Side-chain changes in a minibinder against a LuxR family regulator

The target was a LuxR family transcriptional regulator from Betaproteobacteria, or possibly one domain of it. Its sequence: MDAIDTNLVFVIDDDDAFRRSLVFLLEDLDWRVEAFASAAEFLEVYPEPVAEAGCILLDIRMPLMSGMELQLKLNELGWITPIIFLTGHGDIEMAVQAMKLGAYGFLSKPFKDQVLLDEVAAAVRFAQQTRENLQRQQEAEEILARLSPREKQVANLLARGQSNRLIAQQLDISEKTVHIHRQNVMEKAEISSAAELAHLMLKADPHSLD

The starting design was a 72-residue minibinder with two helices: PEGLSGPELIEYMRELRAQLAEIAAQYERDFDGFLAKARAGKGELSPDEMAEFYEIWARNSREPAEVKAQMV

Backbone model:
């Protein structure tokens, strides 16, 4: 599956002069920059998550829909893009609460240009890694979906290192039946070892072998 | 980690999740302490206090990402 570069940076801030200065600063790099004067304007253009989104710079105080309200809405819509809040004087308590709700970071105005650029670059890299991990998880889930319910039970115990005898005992089936299910699991998942199966299952769900 | 058996991989993942829990607990303590300072200053913080916050954020925001990368 082809990788998608997360090089789209959004700027959402109701201060026209400040917003334009951010766009000017950010456009000197290899990022695509799109700017919006309000949360509503952003949501009108992007009602659903965009895979190329690498960072959202988001003013915390905006008329009608605040930055924190937009954060909650984006979470509901399934956005996983890092959000960096831009805070004014006295807004640190709100910024800390936004971090507890999953924001990537915040910057207190005024900030140095290089600090902003470094934080956006870090967020973009985080978004890329997150997208790649999600892609690997989805691929593992698709492979495991090939297994029947019984084959999934056998796969779980096999990945834990259990012998055919112990698996048969736990599932109340014959060892011959376990052997058949084990062969089918290996063929359908296109793997050759219990260790590879454990890797696959943990990629799909890190809690699957608890 | 390469070459782990299934059971070894499961234990390795359990250890990484324990590290994440410990980091999360420290993160809560750090931010609760900083939040108390922010409230005492009525939302106004000195440059030194802001630098302290960014140091706390950098440590407690990036360490989970490093651990999670090992869980792949």
């Amino acid at each position: 599956m082809d990788a998608i570069d997360t090089n789209l940076v959004f700027v959402i801030d109701d201060d026209d002069a400040f917003r334009r200065s951010l766009v000017f600063l950010l456009e000197d790099l290899d990022w695509r920059v799109e700017a919006f004067a309000s949360a509503a304007e952003f949501l009108e253009v992007y009602p659903e998550p965009v895979a190329e989104a690498g960072c959202i710079l988001l003013d915390i105080r905006m008329p009608l829909m605040s930055g924190m309200e937009l954060q909650l809405k984006l979470n509901e819509l399934g956005w996983i893009t890092p959000i960096i809040f831009l805070t004014g004087h006295g807004d640190i308590e709100m910024a800390v609460q936004a971090m507890k709700l999953g924001a990537y970071g915040f910057l207190s105005k005024p900030f140095k240009d290089q600090v902003l650029l470094d934080e956006v670059a870090a967020a973009v890299r985080f978004a890329q890694q997150t997208r790649e991990n999600l892609q690997r998880q989805q691929e593992a889930e698709e492979i495991l979906a090939r297994l029947s319910p019984r084959e999934k039970q056998v796969a779980n115990l096999l990945a834990r290192g259990q012998s055919n005898r112990l698996i048969a005992q736990q599932l109340d089936i014959s060892e011959k039946t376990v052997h058949i299910h084990r062969q089918n699991v290996m063929e359908k998942a296109e793997i050759s070892s219990a260790a590879e199966l454990a890797h696959l299952m943990l990629k799909a769900d890190p809690h699957s072998l608890d | 980690p390469e070459g782990l058996s299934g059971p070894e991989l499961i234990e390795y993942m359990r250890e990484l999740r324990a590290q994440l829990a410990e980091i999360a607990a420290q993160y809560e303590r750090d931010f609760d302490g900083f939040l108390a300072k922010a409230r005492a200053g009525k939302g106004e913080l000195s440059p030194d206090e802001m630098a302290e916050f960014y140091e706390i954020w950098a440590r407690n925001s990036r360490e989970p990402a490093e651990v999670k990368a090992q869980m792949v």

The site on the target had two main patches. One combined a helical stretch (I92, E93, V96, M99, K100) with Y104 and the strand around F106. The other included R160, the helix carrying A198, H199 and L202, and the loop from P206 to D210. All structures and binding effects described here were inferred by computation, not observed in experiments.

At the start, binder P7, L9, I10, M13 and R17, early in helix 1, covered the second patch. Further along, binder D32 and R39 formed salt bridges with target K100 and E93, while binder F34 and L45 lay against target I92. Helix 2 placed M50, F53 and Y54 on target F106, with binder W57 nearby.

1. The P7→Y/M50→W variant was predicted to be a far weaker binder than the starting design, which remained the current lead. Binder P7 in helix 1 had rested on target R160 and G161, and binder M50 in helix 2 on target F106. The variant could not be placed reliably, so its contacts were unknown. Either large aromatic ring may have crowded its patch, but the two effects could not be separated.

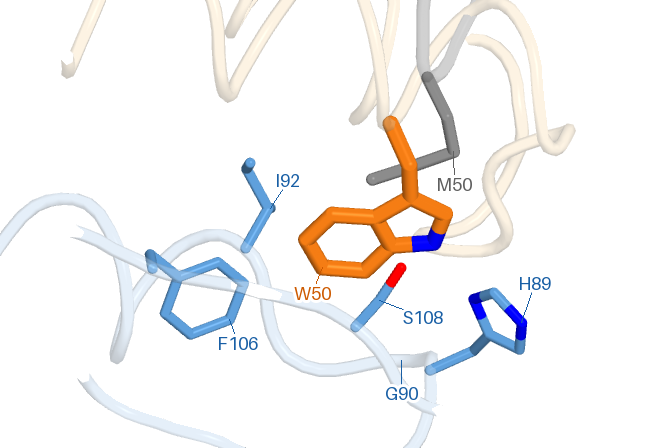
M50→W beside target H89, I92, F106 and S108, with the old side chain in gray, the new one in orange and target residues in blue. Here and below, any dashes link polar atoms that lie close in one sampled model; a bond that most other predictions lack is treated as absent in the text.

2. Our model estimated that G6→L/I10→Y diminished binding relative to the current lead. Both positions lay early in helix 1, where G6 had grazed target A159, A195 and A198, and I10 had sat against target R160 and L209. No trustworthy arrangement of the complex emerged. Glycine lets a helix approach a surface closely, so leucine may have acted as a wedge, although the bulkier tyrosine could equally have been responsible.

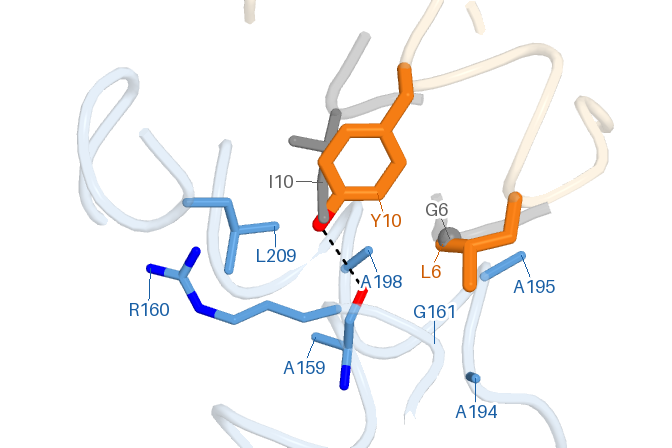
G6→L/I10→Y with target A159, R160, A195, A198 and L209.

3. The complex between the target and the Y54→W variant was expected to hold together less tightly than that of the current lead. The tyrosine in helix 2 had leaned on target F106, whereas the tryptophan version had no well-defined binding mode. Both residues are aromatic, so the size or shape of the double ring was a plausible problem.

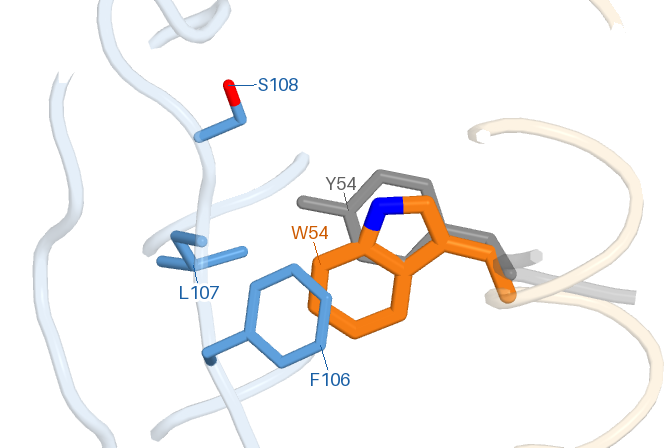
Y54→W next to target F106, L107 and S108.

4. The W57→I variant was modelled as a much stronger binder and became the current lead. The tryptophan in helix 2 had touched target M99, Y104, G105 and E119 and hydrogen-bonded to the Y104 backbone. Isoleucine gave up that bond and settled against target M99 and F106. Elsewhere, binder F31 gained contact with target K100, and binder V72 with target K203. A compact aliphatic side chain probably suited this hydrophobic spot and let the whole binder seat better.

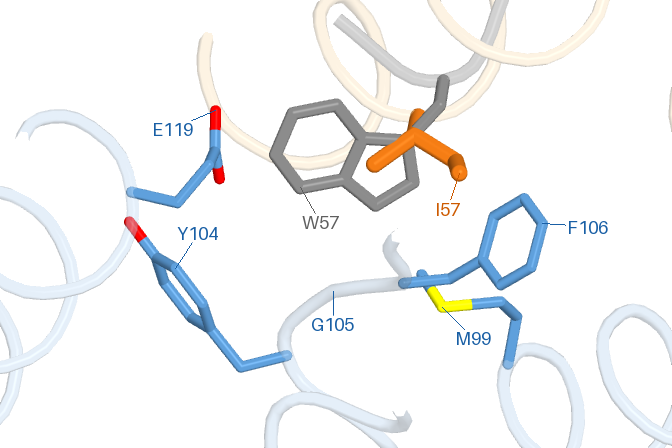
W57→I among target M99, Y104, G105, F106 and E119.

5. By our model's estimate, L35→M/A38→G sharply diminished binding, so the current lead kept W57→I alone. In helix 1, L35 had lain against target E93, and A38 had just reached target I92. The variant's position on the target was too uncertain to interpret. Glycine tends to destabilize helices and methionine is more flexible than leucine, so either could have loosened this segment.

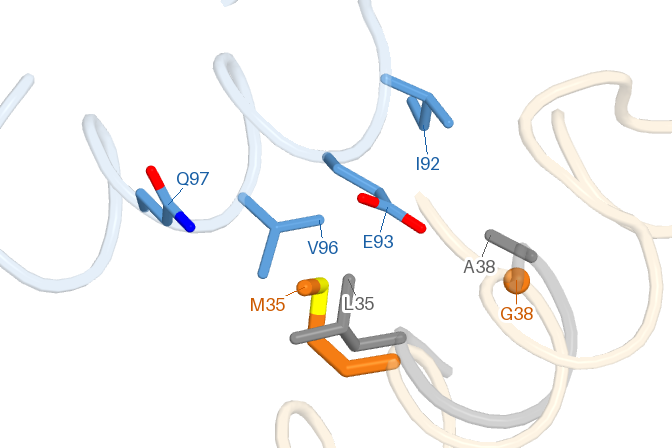
L35→M/A38→G facing target I92, E93, V96 and Q97.

6. With L4→I/L35→F, the computed complex was far less tight than with the current lead. Binder position 4, in a loop, only brushed target A195 before and after. At helix position 35, phenylalanine contacted target I92 and V96 instead of E93. Binder R39 and F53 lost their packing against target E93 and A95, respectively. Binder V72 traded packing on target H199 for a backbone hydrogen bond to it and reached target R136. The ring may have displaced its neighbors, though neither change was tested alone.

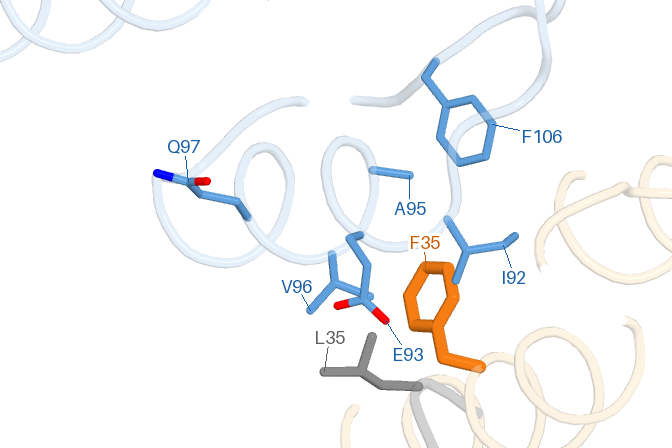
L35→F with target I92, E93, A95 and V96.

7. The E44→K variant was about level with the current lead in predicted binding and was not kept. The glutamate, in the loop between the binder's helices, had no lasting partner, and lysine only skimmed target H89. Binder M50 picked up target I92, while binder F53 lost target I92 and A95. The charge reversal was probably too peripheral to matter.

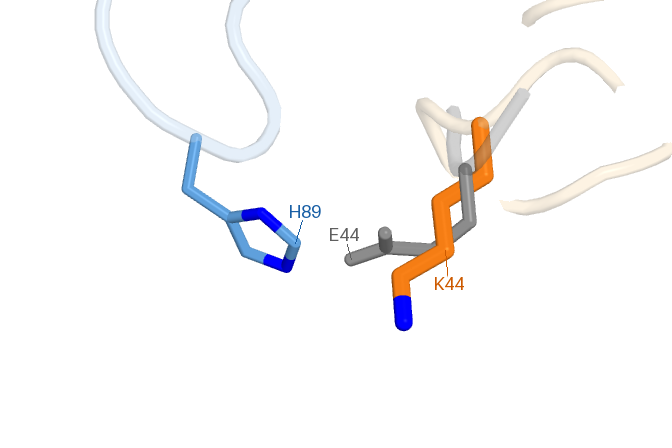
E44→K near target H89.

8. Our model estimated that L45→W left binding essentially unchanged, and the current lead stood. Both side chains at this loop position rested on target I92. Binder R14 gained a salt bridge to target D210, while binder F53 and V72 lost touch with target I92 and K203, respectively. The loop apparently had room for extra bulk but drew no net benefit from it.

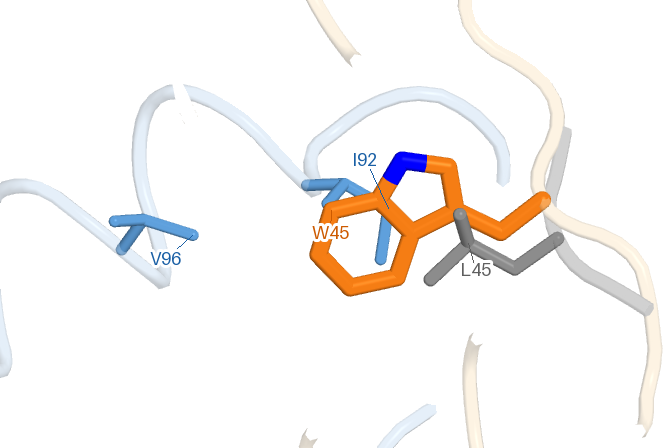
L45→W beside target I92 and V96.

9. The target was predicted to bind the D32→N variant far less tightly than the current lead. The aspartate in helix 1 had formed a salt bridge with target K100, which asparagine reduced to a hydrogen bond. Binder L35 gained target V96, but binder F53 lost target A95, and binder V72 lost target H199 and K203. Since aspartate and asparagine are nearly the same size, the missing negative charge was the likeliest cause.

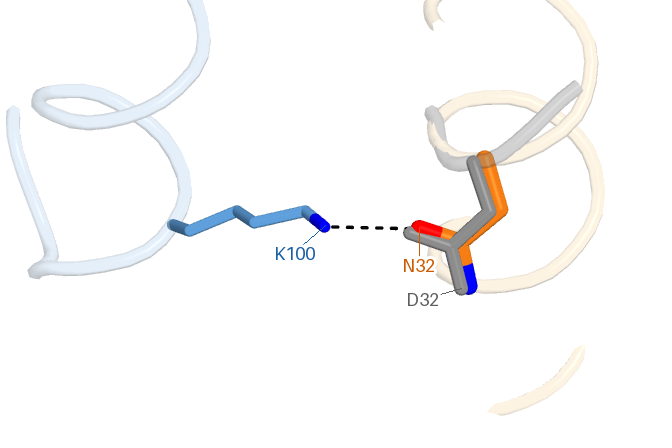
D32→N opposite target K100.

10. The F34→I variant was a stronger binder in the model and became the current lead, now carrying F34→I/W57→I. Phenylalanine in helix 1 had contacted target I92, whereas isoleucine lay against target V96, and binder M50 took up contact with target I92. Binder F31 lost target V96, and binder V72 lost its packing on target H199 and K203. The smaller, branched side chain may have meshed with the target helix well enough to outweigh those losses.

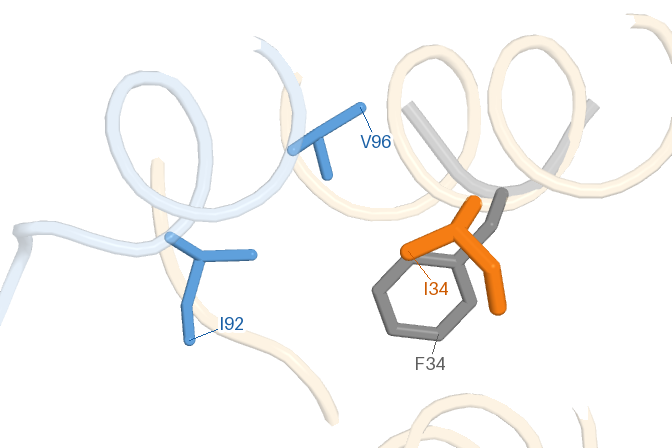
F34→I with target I92 and V96.

11. Our model estimated that L35→I did not appreciably change binding, so the current lead retained leucine. Isoleucine preserved this helix 1 position's contact with target E93 and added V96. Binder F31 also regained target V96, and binder V72 met target H199 and L202. The site seemed to accept either isomer, and the added contacts did not translate into a gain.

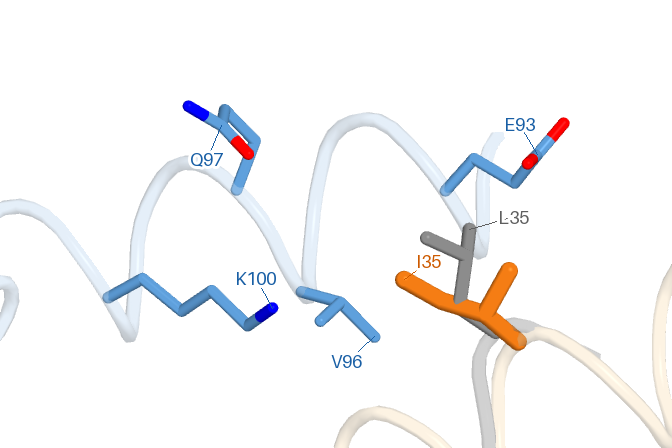
L35→I alongside target E93, V96, Q97 and K100.

12. The modelled complex with the M13→R/S61→E variant was less tight than that of the current lead. Arginine in helix 1 still lay on target L202, as methionine had. In helix 2, glutamate pressed against target Y104, which serine had scarcely reached. No lost contact explained the result. Both changes put a charge against a largely nonpolar side chain, so the cost of shedding water may have contributed at either position.

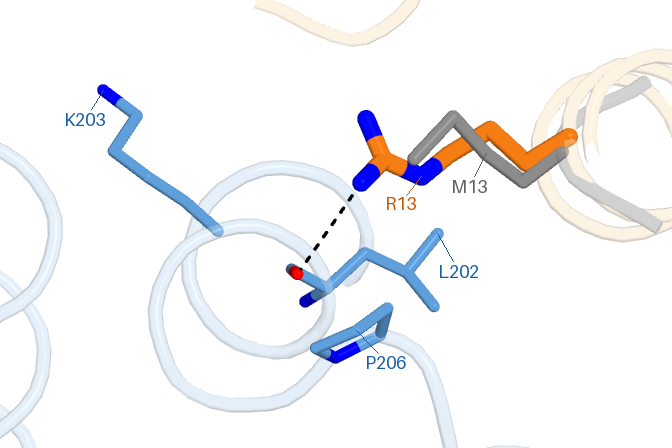
M13→R near target L202, K203 and P206.

13. The V72→I variant was predicted to bind much like the current lead and was not carried forward. Valine, at the binder's C-terminus, had made only glancing contact with target N133, R136 and H199, while isoleucine nestled against target H199 and L202. This tail had shifted partners in several variants, suggesting a mobile end that contributed little.

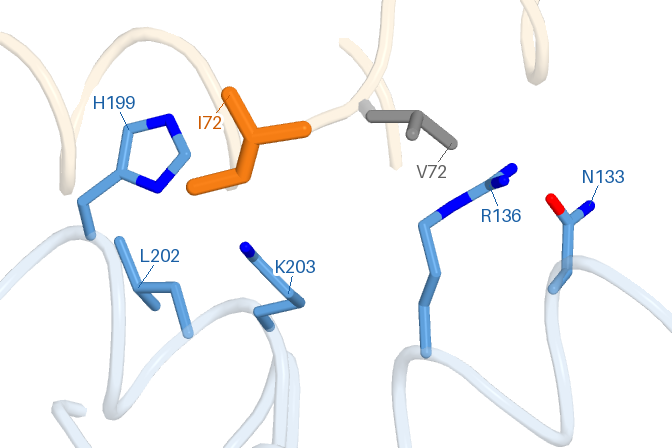
V72→I among target N133, R136, H199, L202 and K203.

14. According to our model, E28→I made no real difference to binding, and the current lead stayed. The glutamate in helix 1 had formed a salt bridge with target K100, and isoleucine packed against the same lysine. Contact with lysine's long hydrocarbon stem may have compensated, particularly with binder D32 still there to supply a negative charge.

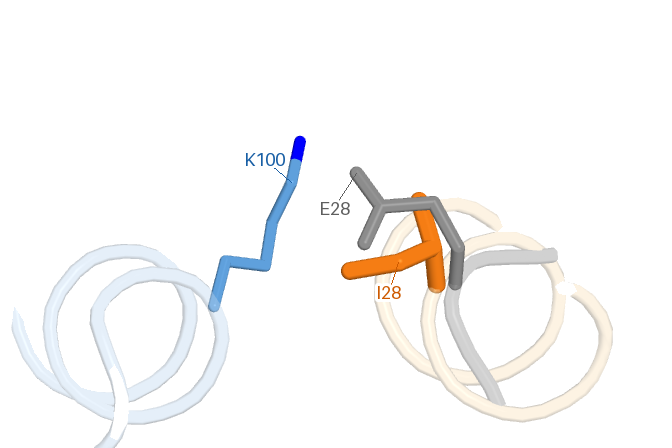
E28→I beside target K100.

15. The complex with the Y54→I variant was computed to be about as tight as that of the current lead, which kept its tyrosine. That helix 2 residue had touched target F106 and hydrogen-bonded to the backbone of target S108. Isoleucine made no persistent contact, while binder E44 gained a hydrogen bond to target H89. Taken with Y54→W, this suggested that the position tolerated a smaller side chain more readily than a larger one.

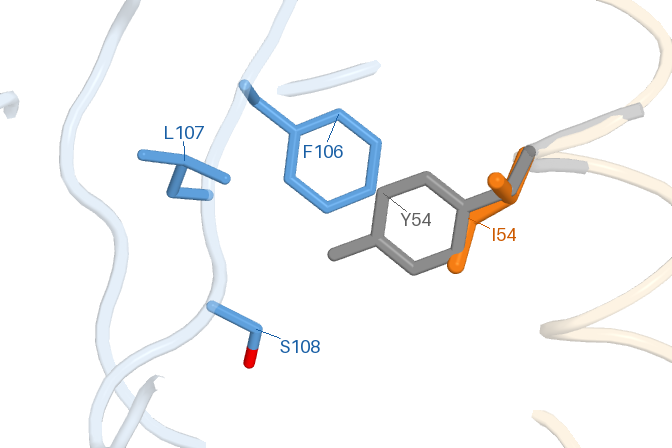
Y54→I next to target F106, L107 and S108.

16. The F31→L/S61→H variant was predicted to be a stronger binder than the current lead and replaced it. Leucine in helix 1 kept phenylalanine's contacts with target M99 and K100. In helix 2, where serine had hardly met target Y104, histidine lay against it and hydrogen-bonded to its backbone. Binder V72 also gained packing on target H199. The histidine contacts offered one explanation and a better-fitting leucine another, but neither change was isolated.

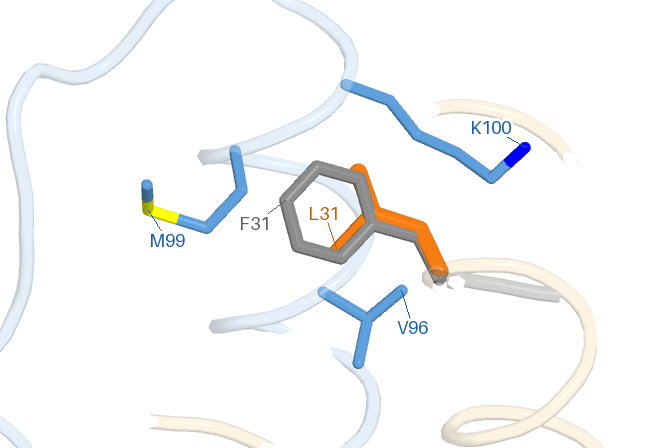
F31→L with target V96, M99 and K100.

The best design overall carried F31→L/F34→I/W57→I/S61→H. It had a confidently modelled interface and was predicted to bind far better than the start. Its sequence: PEGLSGPELIEYMRELRAQLAEIAAQYERDLDGILAKARAGKGELSPDEMAEFYEIIARNHREPAEVKAQMV

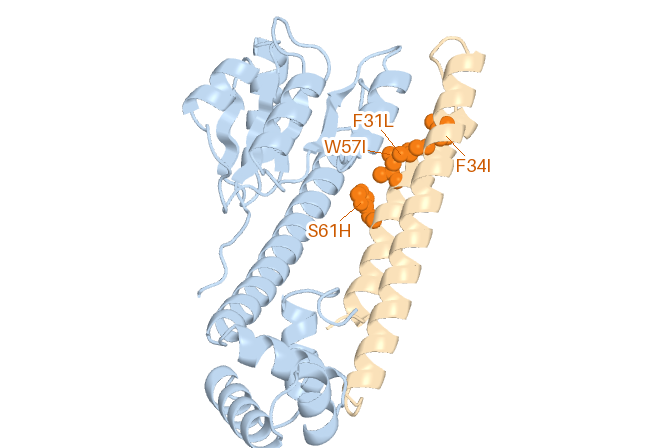
The whole final complex, with the target in pale blue, the binder in pale orange and the side chains that differ from the start as orange spheres.

For this target, the predictions favored medium-sized aliphatic side chains against the hydrophobic surface of target V96, M99 and F106. The evidence was clearest for isoleucine at binder positions 57 and 34. Leucine at 31 was favored jointly with histidine at 61, which engaged target Y104. Target K100 appeared to need a negative charge at binder position 32, whereas the one at 28 was replaceable. The best design also retained binder M50 and F53 on target F106, binder P7, L9, I10 and M13 across the second patch, and salt bridges from binder R14 and R17 to target D210 and from binder R39 to target E93, although none of these was tested alone.

The predictions disfavored neutralizing binder D32 and having tryptophan at 54 or 57. Paired changes gave less specific warnings against bulk at binder positions 6, 7, 10 and 50, methionine or phenylalanine at 35, glycine at 38, and charges at 13 and 61. The changes tried at binder loop positions 44, 45 and 72 mattered little, so the predicted gains lay in the fit of the two helices against the target.